The starting design is a 91-residue minibinder set against a choline-binding protein from Ligilactobacillus salivarius, possibly a single domain of it.

Target sequence: MLYGWQNIDGKVYYFDKVTGKMTVGQKNIGGNWYLFDSKGAMQRDFQYIANQSKTDYYNKDGWMLYGYQLINGKKYYFNTIAGAKE

Starting binder: GNNEEDRITVAELRAAMLRVAKRRKAEGKPSAGLIAAAAKLKKVKKAKVKTLLFTPRPNKPGKLTLTLDSGEEYDFDASPAEAEALIRELQ

Predicted complex (target, then binder):
Amino acid sequence: MLYGWQNIDGKVYYFDKVTGKMTVGQKNIGGNWYLFDSKGAMQRDFQYIANQSKTDYYNKDGWMLYGYQLINGKKYYFNTIAGAKE
Amino acid sequence: GNNEEDRITVAELRAAMLRVAKRRKAEGKPSAGLIAAAAKLKKVKKAKVKTLLFTPRPNKPGKLTLTLDSGEEYDFDASPAEAEALIRELQ
Repeated sequence: MLYGWQNIDGKVYYFDKVTGKMTVGQKNIGGNWYLFDSKGAMQRDFQYIANQSKTDYYNKDGWMLYGYQLINGKKYYFNTIAGAKE
Repeated sequence: GNNEEDRITVAELRAAMLRVAKRRKAEGKPSAGLIAAAAKLKKVKKAKVKTLLFTPRPNKPGKLTLTLDSGEEYDFDASPAEAEALIRELQ
């Protein structure tokens, strides 16, 4: 069983530290919100969250960001985190 | 709109840091974070800015993370107010 943070073939995963269950979807870990796809891989950059009809941004460490950000020459404002509404 | 030619240079970012810091100092607002950031960027003038990200942190100064088109990264301490003022200054 794998537990906690794992890097496997360049992809990042999180397994529950007690059960070893792979994390899928949005999860708060250590005070930061992350997104994992259906195969458990941590996501980065702009991500469309279909059940919330919004786009979020995750930095290179996988953290959902808030407030004003400059990305690829454009200014963005990210108002809320998806997990805070669920 | 993520065309590389729309990106600002580090020199332009540094100039914006100094303009915002000067305005904030004149208004009696904290500006030291942006002044220190501009000083660290003196020798990187021609590179292009890919991203400038702000991460607020509990019990620590907030962090501005600059990523260049080369992939090179720089971190600076800044208050949330300094970071907001800087990013709003940029076009």

All structures here are modeled, and every effect on binding is a prediction rather than a measurement.

The binder lays its first strand alongside the target, with backbone hydrogen bonds from K50, L52 and F54 to target N72, L70 and Q69, respectively. Binder L52 also rests against target L70, while binder L53 sits among target Y57, L65, Q69 and I71. On the same strand, T51 meets target I71 and T55 meets target W63.

From the binder's third helix, E84, I87 and R88 gather around target Y68, and the backbones of binder R88 and L90 hydrogen-bond to target K75. Binder E73 adds a salt bridge to target K60, and binder R7 a hydrogen bond to target N72.

Each variant is built on the best design so far, called the reference, and compared with it. Residues belong to the binder unless marked as the target's.

## Variant 1: T51S

With T51S, the predicted interaction is reinforced. Losing a methyl group costs this strand position its packing against target I71, but neighboring K50 gains a backbone hydrogen bond with target G73. The smaller side chain may let the two backbones pair more closely. This variant becomes the reference.

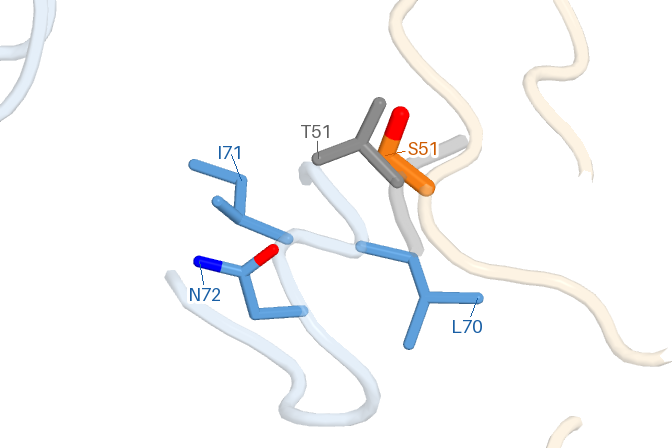
T51S beside target L70, I71 and N72, with the old side chain in gray, the new one in orange and target residues in blue. The close-ups each come from a single predicted structure, whose polar contacts are dashed; some don't hold up in repeat predictions, and the text doesn't count them.

## Variant 2: K50T

K50T leaves predicted affinity about as it is. Threonine keeps the backbone hydrogen bonds with target N72 and G73, which suggests that the lysine's charge adds little here. The reference retains K50.

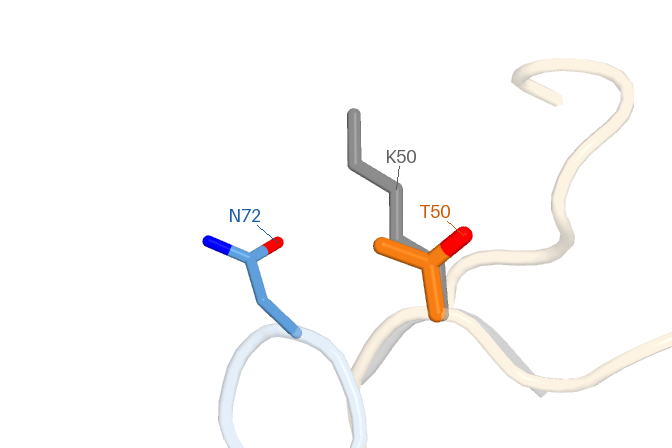
K50T beside target N72.

## Variant 3: L52G

Binding with L52G is predicted to be far worse than that of the reference. Leucine pairs with target L70 through its backbone and packs against it, whereas the glycine variant cannot be placed reliably. Glycine probably both removes a hydrophobic contact and makes the strand too flexible. L52 stays.

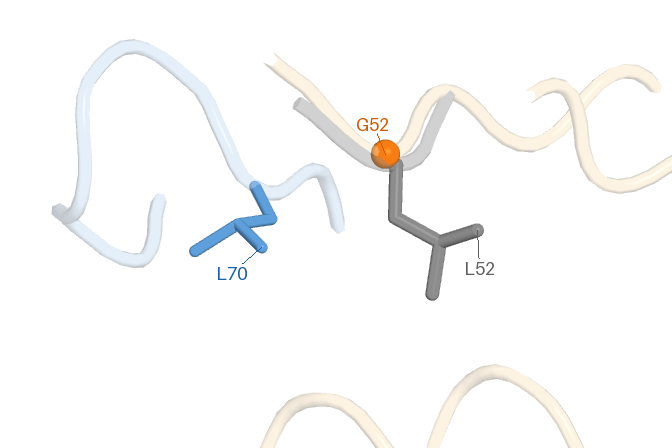
L52G beside target L70.

## Variant 4: R7F+L52Q+L90F

The binder is altered by R7F+L52Q+L90F, and its modeled grip loosens sharply. No dependable binding arrangement emerges. Putting polar glutamine against target L70 is a plausible cause, though the loop changes near target N72 and K75 may contribute. None is kept.

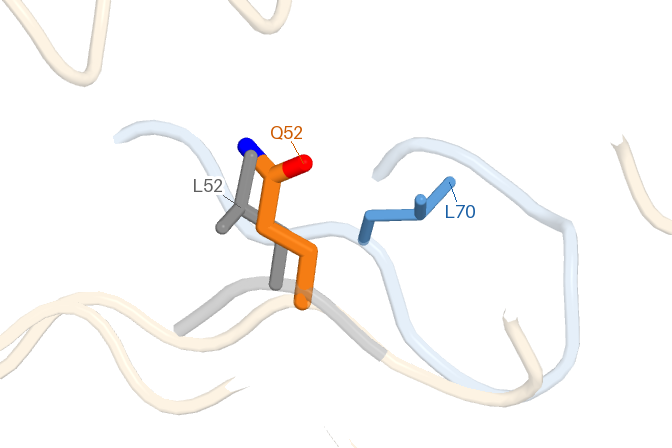
L52Q beside target L70.

## Variant 5: K50I+E73Q+L90I

Due to K50I+E73Q+L90I, the computed interaction is undermined. I50 and I90 preserve their backbone hydrogen bonds, but on the third strand Q73 trades the salt bridge with target K60 for a hydrogen bond. The lost charge pairing may explain the decline, although it is not tested alone. The reference stands.

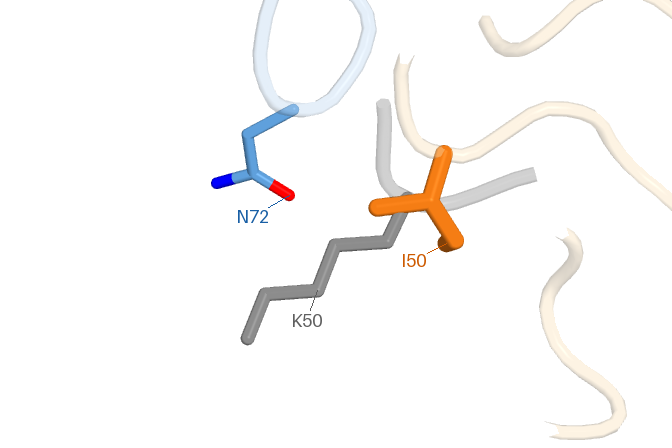
K50I beside target N72.

## Variant 6: S51T+L53T+S79E

S51T+L53T+S79E greatly weakens predicted affinity and is set aside. The binder's position on the target becomes uncertain. Threonine may be too short to span target Y57, L65 and I71 as L53 does, and S51T undoes an earlier gain. Loop residue S79 has no consistent contact to lose.

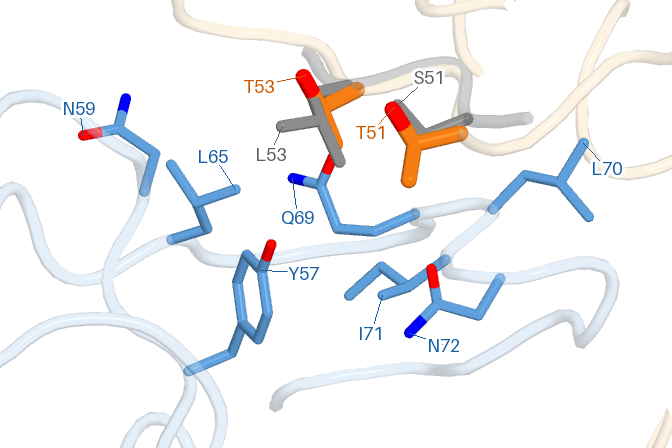
L53T+S51T with target residues including Y57, L65, I71 and N72.

## Variant 7: R7Y+P58K

With R7Y+P58K, the binder is expected to bind better than the reference. R7 only grazes target N72 and G73 in the reference, while tyrosine packs against both, perhaps because a flat ring suits the exposed backbone of a glycine-containing loop. Position 58 makes no lasting contact either way, but an indirect contribution remains possible. Both changes carry forward.

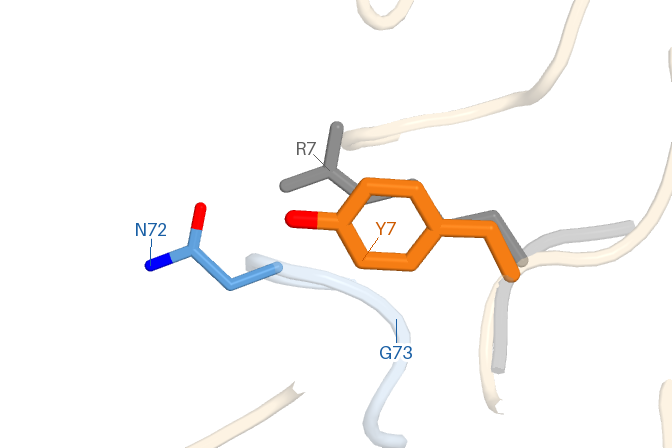
R7Y beside target N72 and G73.

## Variant 8: D6P+L53Q+R88Y

After D6P+L53Q+R88Y, the binder's predicted grip is looser. Q53 hydrogen-bonds to target Y57 and still meets target L65, but no longer packs against target Y57 or I71. A polar bond seems a poor exchange for that hydrophobic coverage. Y88 keeps the arginine's contacts, and P6 loses a faint touch on target G73. The reference is unchanged.

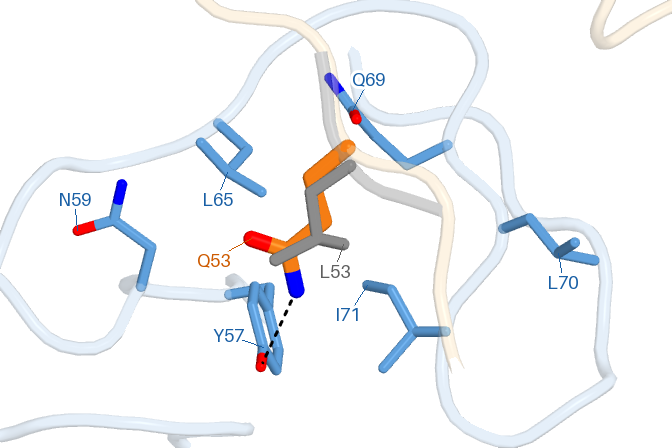
L53Q with target residues including Y57, L65 and I71.

## Variant 9: S51E+L53Y+E73S

With S51E+L53Y+E73S, the modeled interaction is severely undermined. No trustworthy complex results, so explanations rest on the reference, where S51 now hydrogen-bonds to the backbone of target N72. Glutamate may disrupt that bond, tyrosine may crowd the site that L53 fills, and serine cannot form the salt bridge to target K60. All three are dropped.

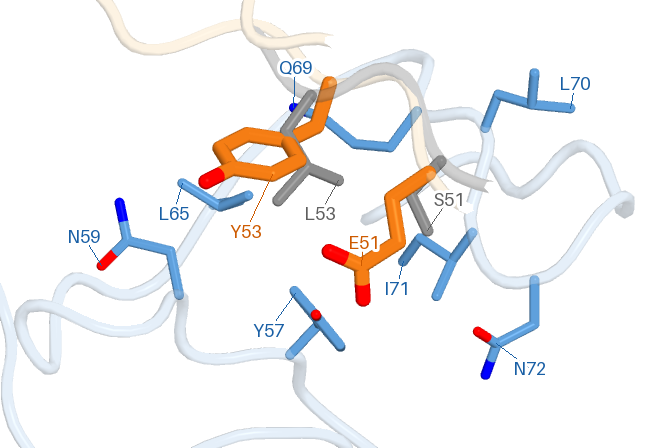
L53Y+S51E laid onto the earlier design's pose, near target Y57, L65, I71 and N72.

## Variant 10: V49R+K50D+I87Q

V49R+K50D+I87Q sharply lowers expected affinity and is not kept. The model finds no settled placement. In the reference, V49 brushes target L70, K50 packs against target N72, and I87 lies against target Y68, Q69 and K75. Making that helix contact polar could be costly, as could the altered charges at the start of the first strand.

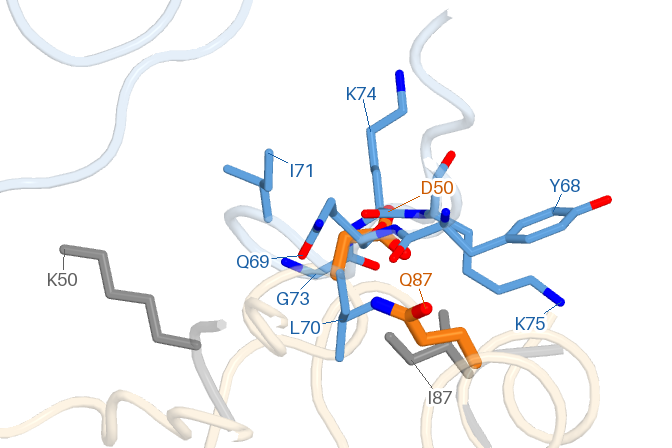
I87Q+K50D laid onto the earlier design's pose, near target Y68, Q69, G73 and K75.

## Variant 11: N2F+L52E+T55S

For N2F+L52E+T55S, predicted binding falls far below that of the reference, which stays in place. The variant has no reliable fit. A charge facing hydrophobic target L70 is the likeliest problem, in line with the other replacements of L52. Effects from position 55, against target W63, or position 2, at the fringe of target N72, cannot be separated out.

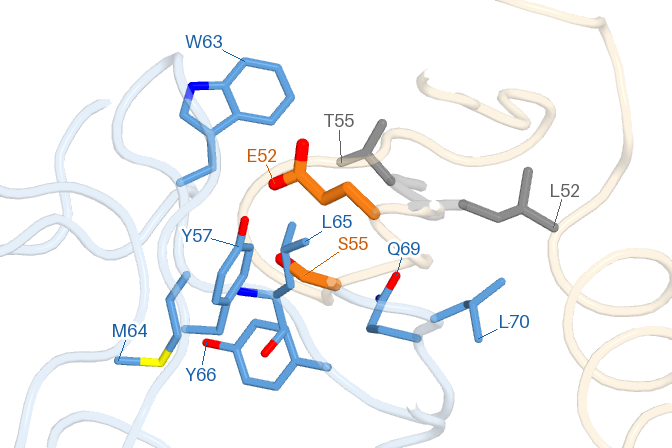
L52E+T55S laid onto the earlier design's pose, near target W63, L65 and L70.

## Variant 12: L90F

The binder is altered by L90F alone, and its computed grip loosens. F90 keeps the backbone hydrogen bond to target K75, but R88 loses its own, and K50 stops packing against target N72. The bulkier ring may shift how the binder sits. L90 is retained.

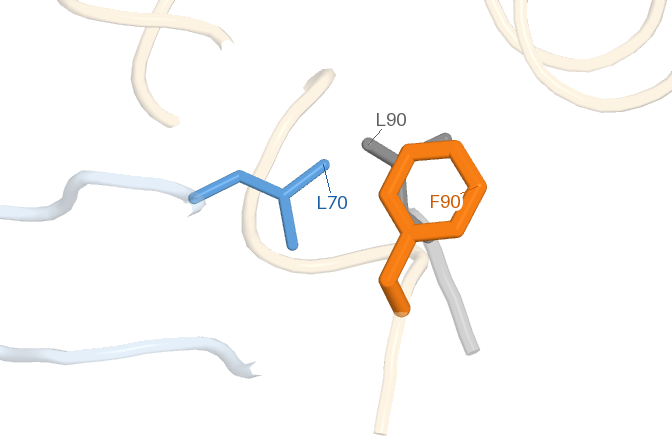
L90F with target L70.

## Variant 13: F54H+P56A+R88M

Due to F54H+P56A+R88M, the predicted interaction is reinforced. H54 keeps the backbone bond to target Q69, packs against that residue and uses its polar ring to hydrogen-bond to the backbone of target Y68. E84 also gains a bond to that backbone and a contact with target G67.

M88 stays against target Y68 but loses the backbone bond to target K75, and position 56 remains without a regular contact. The new bonds may account for the gain, though no change is isolated. All three enter the reference.

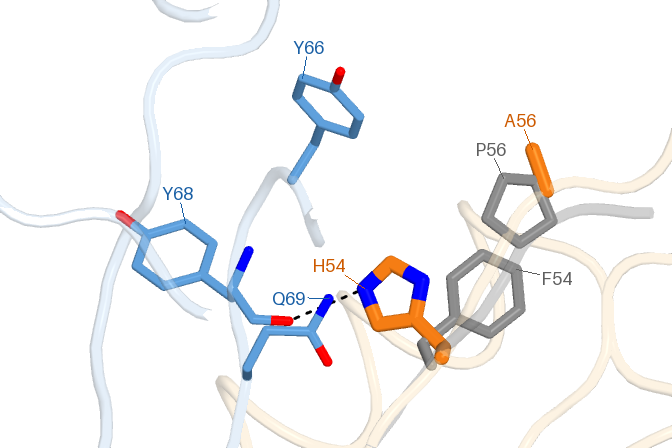
F54H+P56A with target Y66, Y68 and Q69.

## Variant 14: L53V+H54I

L53V+H54I weakens modeled affinity by a wide margin. The shorter valine reaches target L65 but not target Y57 or I71. I54 keeps only the backbone bond to target Q69, and E84 loses its newly gained contacts. Both changes thin the interface, so either may be responsible, and neither is kept.

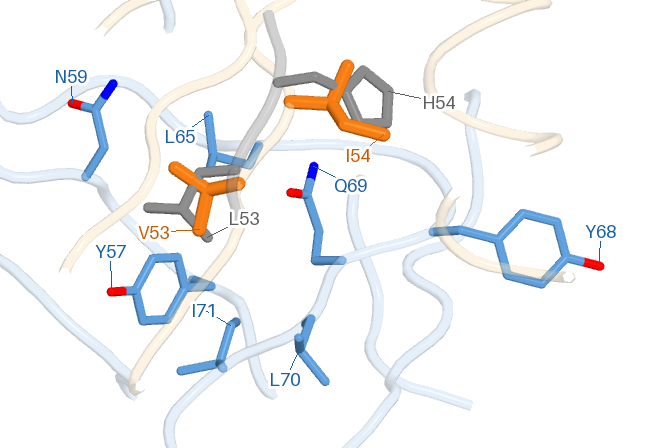
L53V+H54I with target residues including Y57, L65, Y68, Q69 and I71.

## Variant 15: E4S+I8M+K50L

Binding with E4S+I8M+K50L is computed to be much poorer than that of the reference, and the variant is discarded. Its placement is unresolved. Only K50 has regular target contacts to lose, yet threonine is tolerated there in an earlier reference, so the contacts do not readily explain so large a drop.

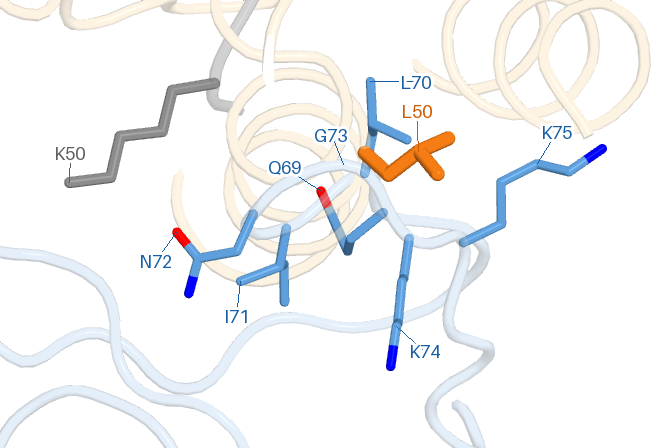
K50L laid onto the earlier design's pose, near target I71, N72 and G73.

## Variant 16: H54F+P80K+A83G

With H54F+P80K+A83G, the binder's predicted grip tightens. Restoring phenylalanine keeps the backbone bond to target Q69 but gives up the extra contacts of H54 and E84. Positions 80 and 83 in the third helix have no consistent target contact before or after. The contacts do not explain the gain, which might reflect how the helix settles. This becomes the reference.

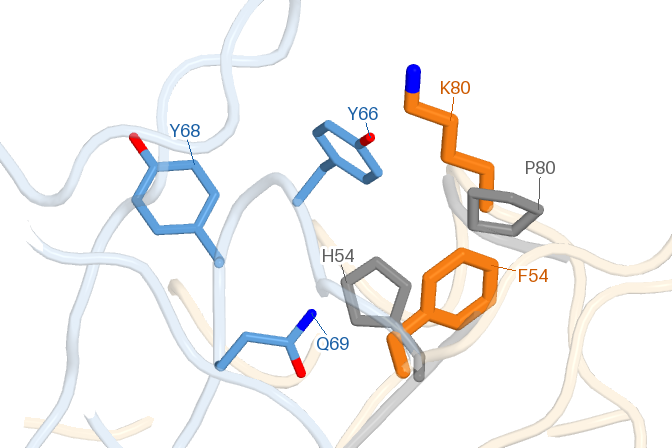
H54F+P80K with target Y66, Y68 and Q69.

## Variant 17: E73P+I87R

Due to E73P+I87R, the expected interaction is badly undermined. The model yields no convincing complex. Proline removes the charge that pairs with target K60 and may distort the third strand, while arginine brings a long, positive side chain to a packed site beside target K75. Either could be enough, and the reference stands.

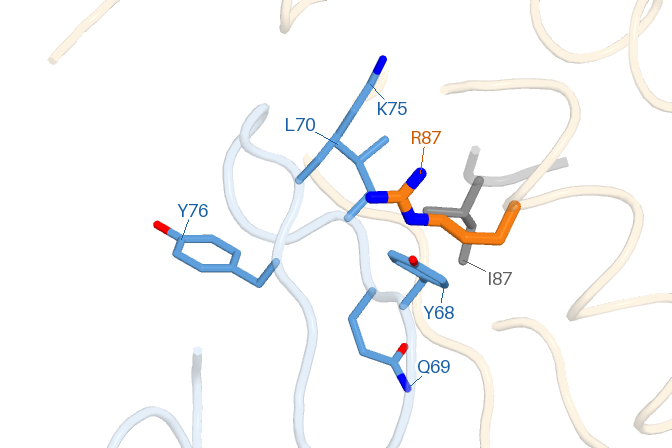
I87R with target residues including Y68, Q69 and K75.

## Variant 18: L52M+F54Y+I87V

L52M+F54Y+I87V weakens predicted affinity and is not adopted. M52 and Y54 preserve the contacts with target L70 and Q69. The smaller V87 still meets target Y68 and K75 but loses target Q69. That gap is a possible cause, though methionine or tyrosine may also fit less well.

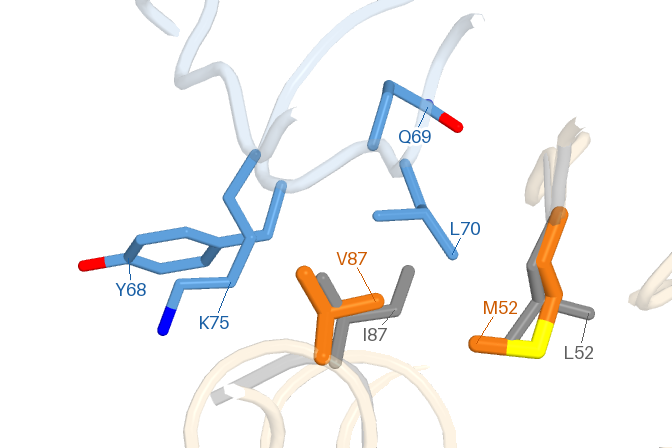
I87V+L52M with target Y68, Q69, L70 and K75.

## The resulting design

The best design is variant 16, predicted to bind far better than the start. It carries R7Y+T51S+P56A+P58K+P80K+A83G+R88M, with position 54 back to phenylalanine. Its interface is modeled with confidence and again includes the backbone bond from position 88 to target K75.

Final binder: GNNEEDYITVAELRAAMLRVAKRRKAEGKPSAGLIAAAAKLKKVKKAKVKSLLFTARKNKPGKLTLTLDSGEEYDFDASKAEGEALIMELQ

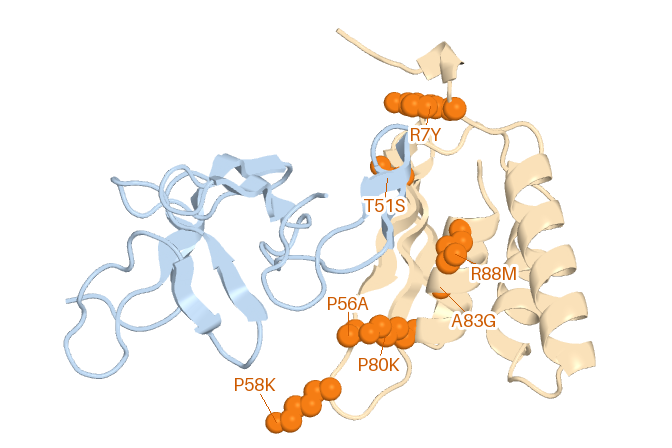
The final complex, with the target in pale blue, the binder in pale orange and side chains that differ from the start as orange spheres.

## What the target wants

The predictions favor a binder strand, positions 50 to 54, whose backbone bonds to target Q69, L70, N72 and G73. Along it they prefer a small serine at 51, leucine at 52 against target L70, and leucine at 53 across target Y57, L65 and I71. Position 50 accepts lysine or threonine, and both phenylalanine and histidine at 54 appear in improved designs.

Around that strand, the favored design has tyrosine at 7 against target N72 and G73, threonine at 55 on target W63, and an acidic side chain at 73 for target K60. Hydrophobic I87 packs against target Y68, Q69 and K75, flanked by E84 and M88.

The clearest things to avoid are glycine at 52 and phenylalanine at 90, each of which lowers predicted binding on its own. With less certainty, because the evidence comes from combined changes, the predictions also disfavor polar or charged residues at 52 and 87, shorter, polar or bulkier residues at 53, and loss of the negative charge at 73.